# A nanobody against an actinomycete carrier domain

The target, a carrier domain-containing protein from Actinomycetes (possibly one domain of it): METPDVRAVVTGTTAEVLGVDQADLHGAAALTDLPTFSSFRIVEIVERVEEELDTEVEASELTPDNLSRLDTLIALFERTLNADGVPG

The starting binder, a 124-residue nanobody: DVQLVESGGGLVQPGGSLRLSCAASGFRFGLYNMSWFRQAPGKEREFIGAILPVTLNTYYAVSEKGRFTISRDNSKNTLYLQMNSLRPEDTAVYYCAASTNDKKELRPSDVLYWGQGTLVTVSS

The predicted pose of the binder on its target:
């Protein structure tokens, strides 16, 4: 079983959906600070990452803190995959 | 099964306060634009306000001008409406609503899921 590159998937999807370079993404303190941000686009990011990683985030984990920053979003999906039994 | 269940309604005197809750299940609450509507007898459902899922930005109908506060706790899948300085004109059935769009003011046709409603009566 191959270990998915969660960081790469989340970062790439986020950059694509928000229409920004990864450098701009890493330069932002929060996703909510980016000019192309919207709540709908974050929902799209979550759904696309779930599809790519073949996983589903628990409803109780879909909180503003987990969804508003790139680092917390990556950590959220890392936790989700560990709960699915994917070796980390 | 999607469910939105409002609670906290009741009889209150003019000038009083109530806090309404809406418990959500059967869908991923944290991804939805959540809102409150109300319907007075003989009237159409009226938008009160909404709170966005990620930013928690709130938007209120102009008529409410600071008397009502919407909040949500995504970890408990619960939406809240704090109502202060209540008037007899606030007497209505209050509905919890969920939608996938982020319009500033939602119409009933924008709503994907409705709750059953909770009655608020403001009377001496």
């Amino acid at each position: 079983m191959e270990t998915p590159d969660v960081r790469a998937v989340v970062t790439g999807t986020t950059a694509e959906v928000l229409g920004v370079d990864q450098a701009d993404l890493h330069g932002a303190a929060a996703l909510t600070d980016l000019p192309t941000f919207s709540s709908f686009r974050i929902v799209e990011i979550v759904e696309r990452v779930e599809e790519e990683l073949d996983t589903e985030v628990e409803a109780s984990e879909l909180t503003p803190d987990n969804l508003s920053r790139l680092d917390t979003l990556i950590a959220l999906f890392e936790r989700t995959l560990n709960a699915d039994g994917v070796p980390g | 099964d999607v469910q939105l269940v409002e609670s906290g309604g009741g009889l209150v005197q003019p000038g009083g306060s109530l806090r309404l809750s809406c418990a959500a299940s059967g869908f991923r609450f944290g991804l939805y634009n959540m809102s409150w509507f109300r319907q007075a007898p003989g009237k159409e459902r009226e938008f009160i306000g909404a709170i966005l899922p990620v930013t928690l930005n709130t938007y209120y109908a102009v008529s409410e001008k600071g008397r009502f506060t919407i909040s949500r706790d995504n970890s408990k899948n619960t939406l809240y409406l704090q109502m202060n300085s209540l008037r007899p004109e606030d007497t209505a059935v209050y509905y919890c609503a969920a939608s996938t769009n982020d319009k500033k003011e939602l119409r009933p046709s924008d709503v994907l899921y409705w709750g059953q409603g909770t009655l608020v009566t403001v009377s001496s």

The site is largely helical. It offers hydrophobic side chains (F37, F40, V43, L62, P64, L67), the hydroxyls of S38 and S39, and the acidic E50. Numbering runs sequentially along each chain, not by an antibody scheme. Nothing here is measured: all structures and effects on binding are computed predictions.

Each round makes one or more swaps in the parent sequence, the best binder so far.

## The CDR loops and the surface around target L62

Round 1 examines G30L/L56V. Predicted binding is diminished. In the parent sequence, G30 in CDR1 grazes target L62, and L56 in CDR2 rests against target P64. The variant cannot be placed reliably. Crowding at 30 or a shorter reach at 56 could be responsible.

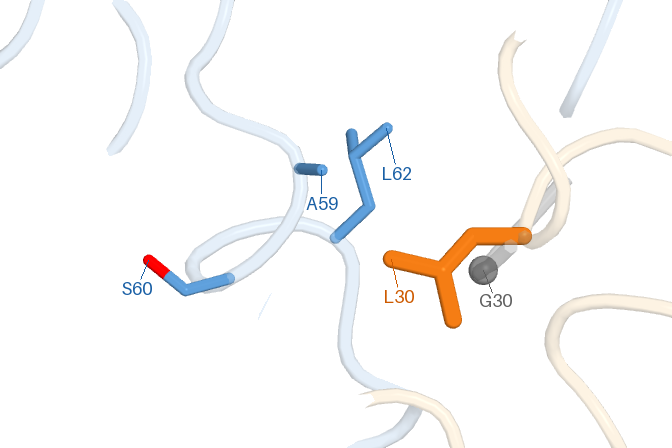
G30L beside target A59, S60 and L62, with the old side chain gray, the new one orange and target residues blue. Dashes in these pictures mark polar contacts in a single prediction; the text counts only contacts that most of the models share.

When L31P is introduced in round 2, modelled binding is greatly weakened. Binder L31 lies against target V43 and L62, whereas the proline variant has no dependable binding mode. Proline shortens the hydrophobic reach and restricts the backbone, and either could unsettle CDR1.

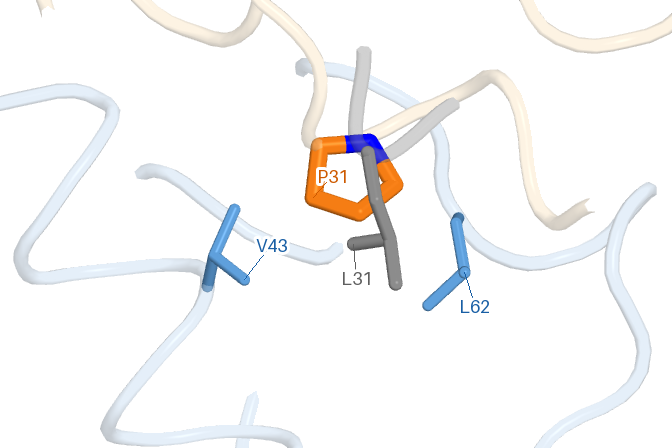
L31P with target V43 and L62.

If the binder takes on D110E, as in round 3, its engagement is expected to be preserved. Neither acid makes a lasting target contact from this CDR3 position, and the charge is unchanged. With nothing gained, D110 stays.

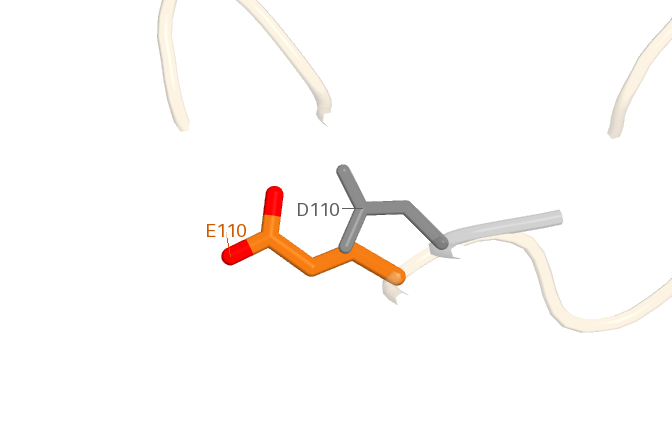
D110E, with no target residue near enough to show.

Round 4 examines P53Y. Predicted binding is sharply diminished. Binder P53 in CDR2 sits against target S39, and with tyrosine no convincing complex emerges. The aromatic ring is probably too large for the space.

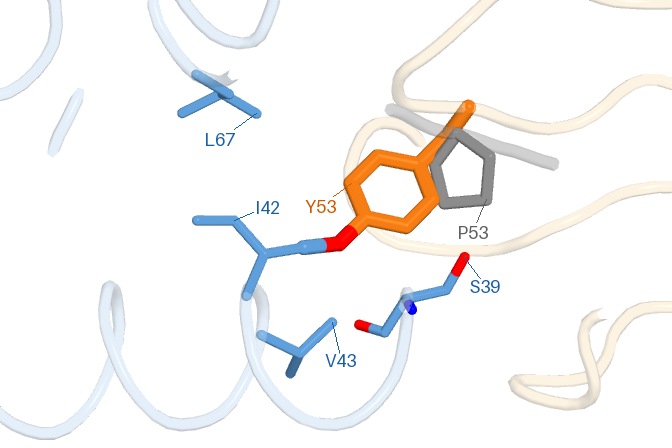
P53Y among target S39, I42, V43 and L67.

When R28I enters the parent sequence in round 5, computed binding is much weaker. Binder R28 in CDR1 forms a salt bridge with target E50, hydrogen-bonds to the backbone of target V57 and leans on target L62. Isoleucine offers neither the charge nor a side-chain donor, which may explain why the variant's placement is uncertain.

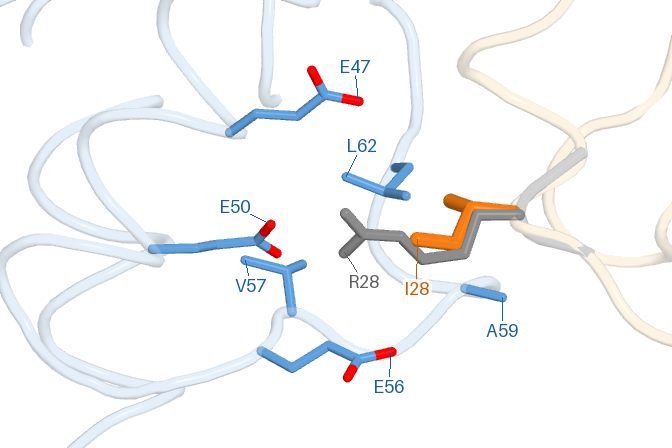
R28I laid onto the earlier design's pose, near target E50, V57 and L62.

## CDR2, CDR3 and the surface around target S39

If the binder takes on T55N/K104P, as in round 6, its engagement is predicted to be enhanced. Binder N55 keeps threonine's contact with target F37 and adds a hydrogen bond to target S39, while binder R28 gains contact with target A59. Position 104 in CDR3 has no stable target contact either way, though proline might stiffen the loop. Their effects cannot be separated, and both swaps are carried forward.

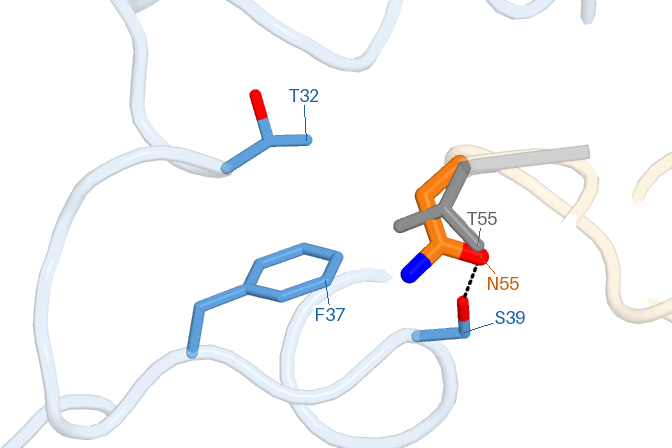
T55N with target T32, F37 and S39.

Round 7 examines P53S/N55T. Modelled binding is enhanced. In the parent sequence, P53 contacts target S39 and F40 and hydrogen-bonds to that serine through its backbone; S53 only brushes target S39 and P64. The restored T55 meets target T32 instead of F37 and S39.

Elsewhere, binder N33 gains a hydrogen bond to target S39, and binder T100 and D102 settle against target F40 and S38, respectively. Binder R28, L31 and N33 lose their respective contacts with target A59, V43 and F40. One reading is that a more flexible CDR2 lets CDR3 engage. This variant becomes the parent sequence.

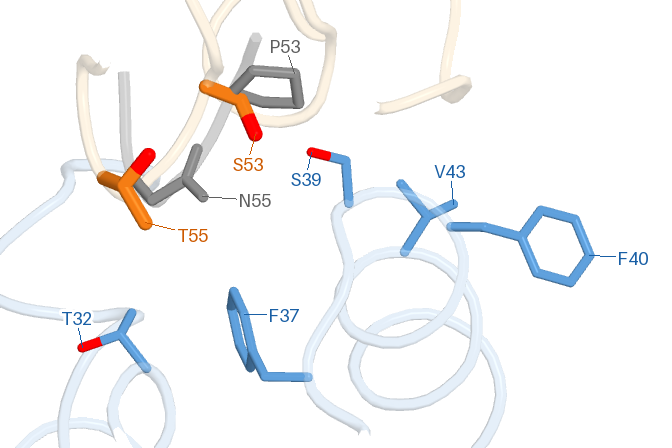
P53S/N55T with target T32, F37, S39 and F40.

When N101T/P108V is introduced in round 8, predicted binding is weakened. Neither CDR3 position holds a target contact before or after, and binder S53 even gains a hydrogen bond to target S39. The contacts do not explain the loss.

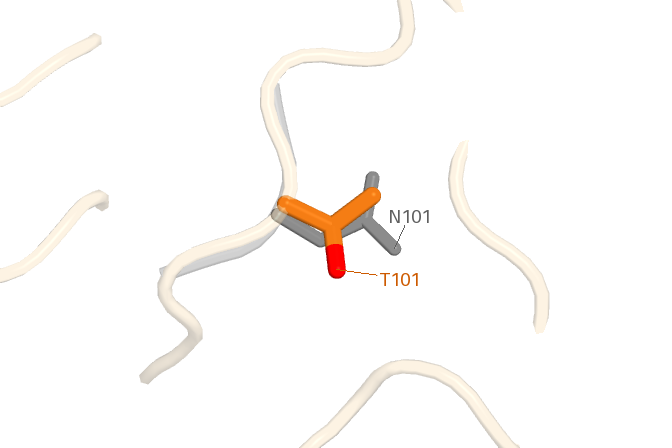
N101T, with no target residue within drawing distance.

## CDR1 and CDR2 between target S39 and L62

If the binder takes on G30L/N33A, as in round 9, its engagement is expected to be severely impaired. Binder G30 lightly touches target L62 and L67, and binder N33 hydrogen-bonds to target S39. The variant has no reliable placement. Alanine's side chain cannot hydrogen-bond and leucine may crowd the surface, so either could be at fault.

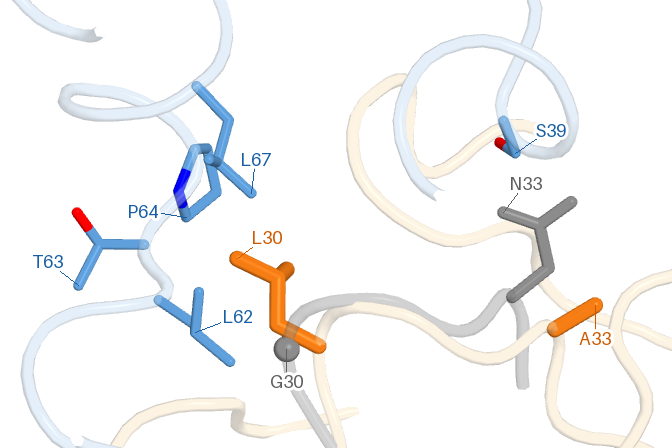
G30L/N33A with target S39, L62, P64 and L67.

Round 10 examines G30Y/S53Y. Computed binding is greatly diminished. Two small binder residues that skim the target become bulky aromatics, and no well-defined complex results. Limited room is a plausible cause, consistent with the earlier enlargements at both positions.

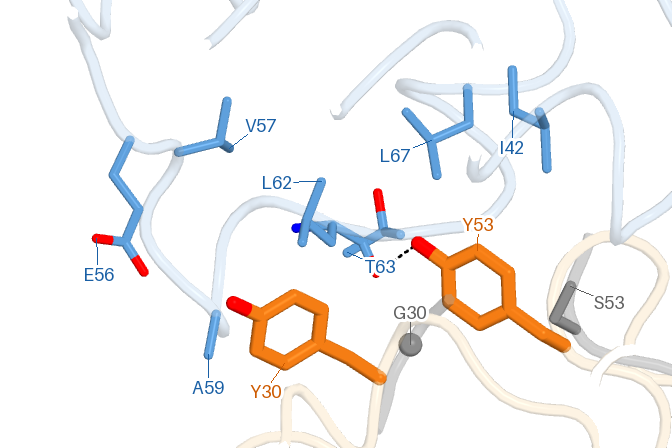
G30Y/S53Y near target I42, V57, L62 and L67.

When L52N is introduced in round 11, predicted binding is far weaker. Binder L52 has no persistent target contact, while asparagine just reaches target S39. Binder L31 regains target V43, and framework N74 hydrogen-bonds to the backbone of target L62. These gains leave the drop unexplained; perhaps leucine supports the shape of CDR2.

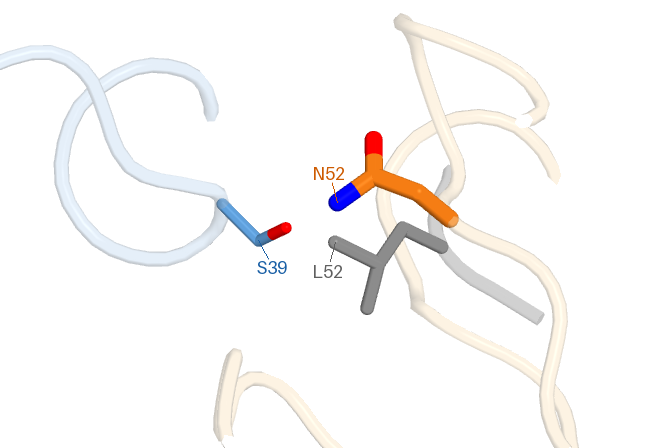
L52N beside target S39.

## Across the site, from target F40 to E50

If the binder takes on T100I/D102Q, as in round 12, its modelled engagement is badly impaired. In the parent sequence, T100 rests on target F40, while D102 lies against target S38 and S39 and hydrogen-bonds to the latter's backbone and side chain. The variant cannot be positioned with confidence. A short carboxylate may suit these donors better than a longer, neutral amide, although T100I could also contribute.

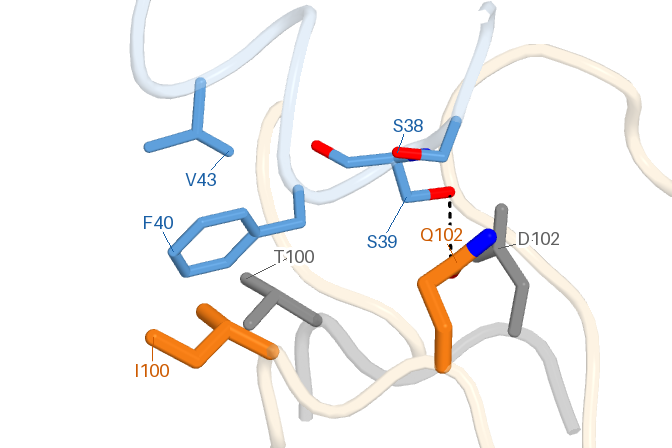
T100I/D102Q with target S38, S39, F40 and V43.

Round 13 examines R28L/T100Y. Predicted binding is steeply diminished, and no clear binding mode remains. Leucine cannot reproduce arginine's polar links to target E50 and V57, echoing round 5. Tyrosine may also fit poorly where threonine meets target F40.

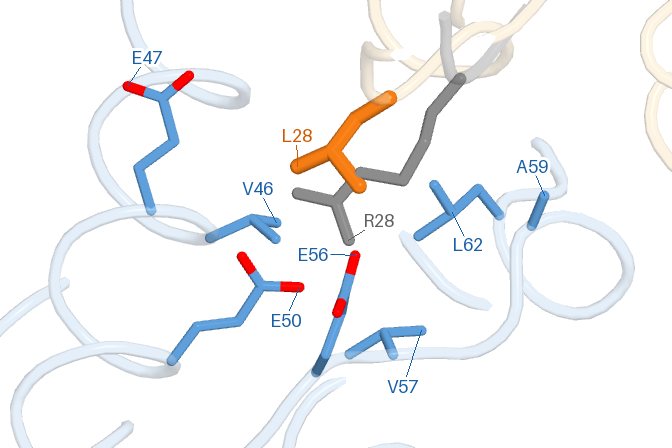
R28L near target E50, V57, A59 and L62.

When L31M/N33S is introduced in round 14, computed binding is weakened. Binder M31 keeps leucine's contacts with target V46 and L62 and adds V43, and binder S33 still hydrogen-bonds to target S39. Binder R28 also reaches target A59, and binder S53 hydrogen-bonds to target S39. Nothing here accounts for the decline: extra contacts need not make a better design.

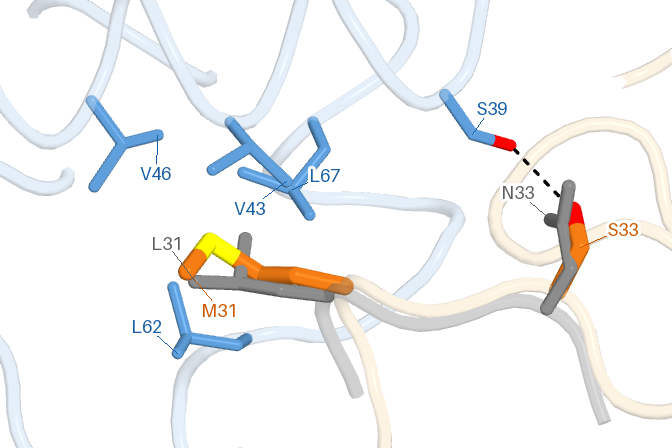
L31M/N33S with target S39, V43, V46 and L62.

If the binder takes on R28Q/L31R, as in round 15, its engagement is predicted to be strongly impaired. The variant's position is uncertain. Glutamine cannot form the salt bridge to target E50, and arginine brings charge where leucine meets the hydrophobic target V46 and L62. Both are plausible costs.

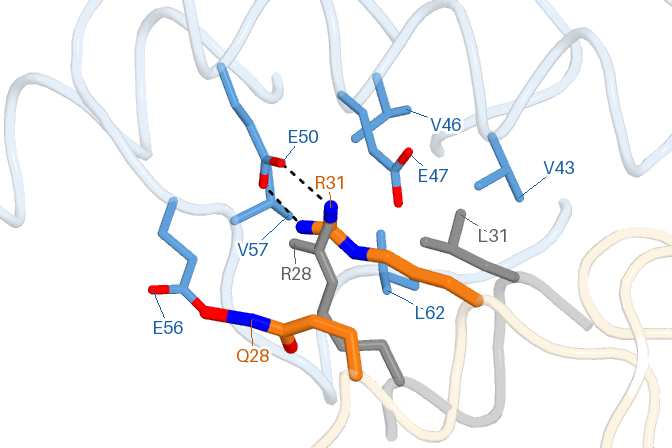
R28Q/L31R with target V43, V46, E50, V57 and L62.

Round 16 examines T58K. Modelled binding is enhanced, and the swap is kept. Neither residue at this CDR2 position contacts the target consistently, so direct contacts offer no explanation. Longer-range attraction between lysine and this acidic target is one possibility.

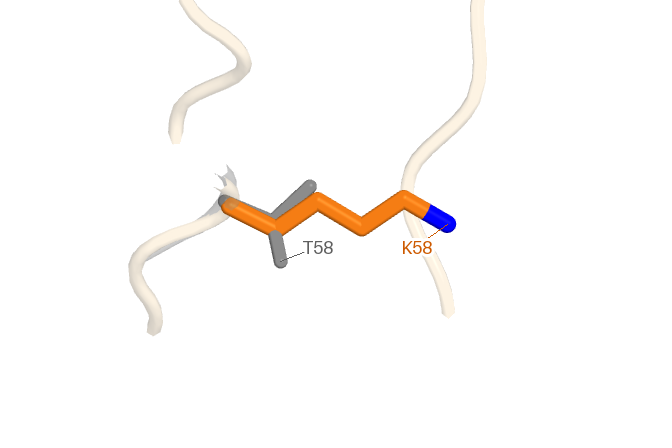
T58K, with no target residue close enough to appear.

## The whole interface

The best design overall carries P53S/T58K/K104P and is predicted to bind far better than the start: DVQLVESGGGLVQPGGSLRLSCAASGFRFGLYNMSWFRQAPGKEREFIGAILSVTLNKYYAVSEKGRFTISRDNSKNTLYLQMNSLRPEDTAVYYCAASTNDKPELRPSDVLYWGQGTLVTVSS

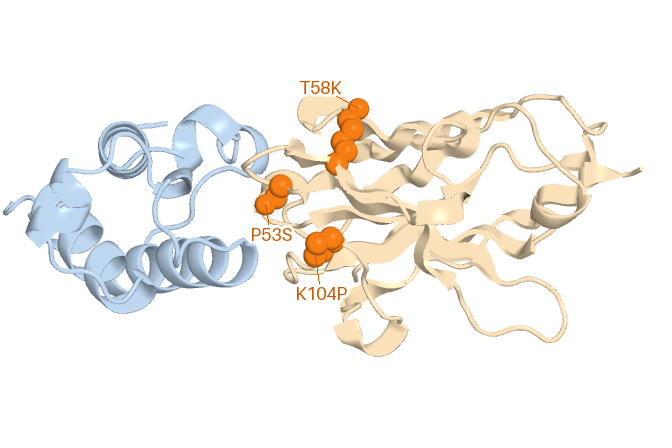
The final complex, with the target pale blue, the binder pale orange and side chains that differ from the start as orange spheres.

The predictions favor arginine at binder position 28, reaching target E50 and the V57 backbone, and leucine at 31, against target V43 and L62. CDR2 supplies further packing: binder V54 on target F37, L67 and S68, binder T55 on target T32, and binder L56 on target P64. Target S39 takes polar partners, binder N33 and D102, while binder T100 lies against target F40 and shares a backbone-to-backbone hydrogen bond with it. Of these preferences, only those at 28 and 31 are tested by single swaps.

The predictions also favor compact residues at binder positions 30 and 53, and L52 and K58 despite their lack of lasting target contacts. They argue against bulk at 30 or 53, an uncharged residue at 28, proline or charge at 31, and enlarging T100 and D102 together.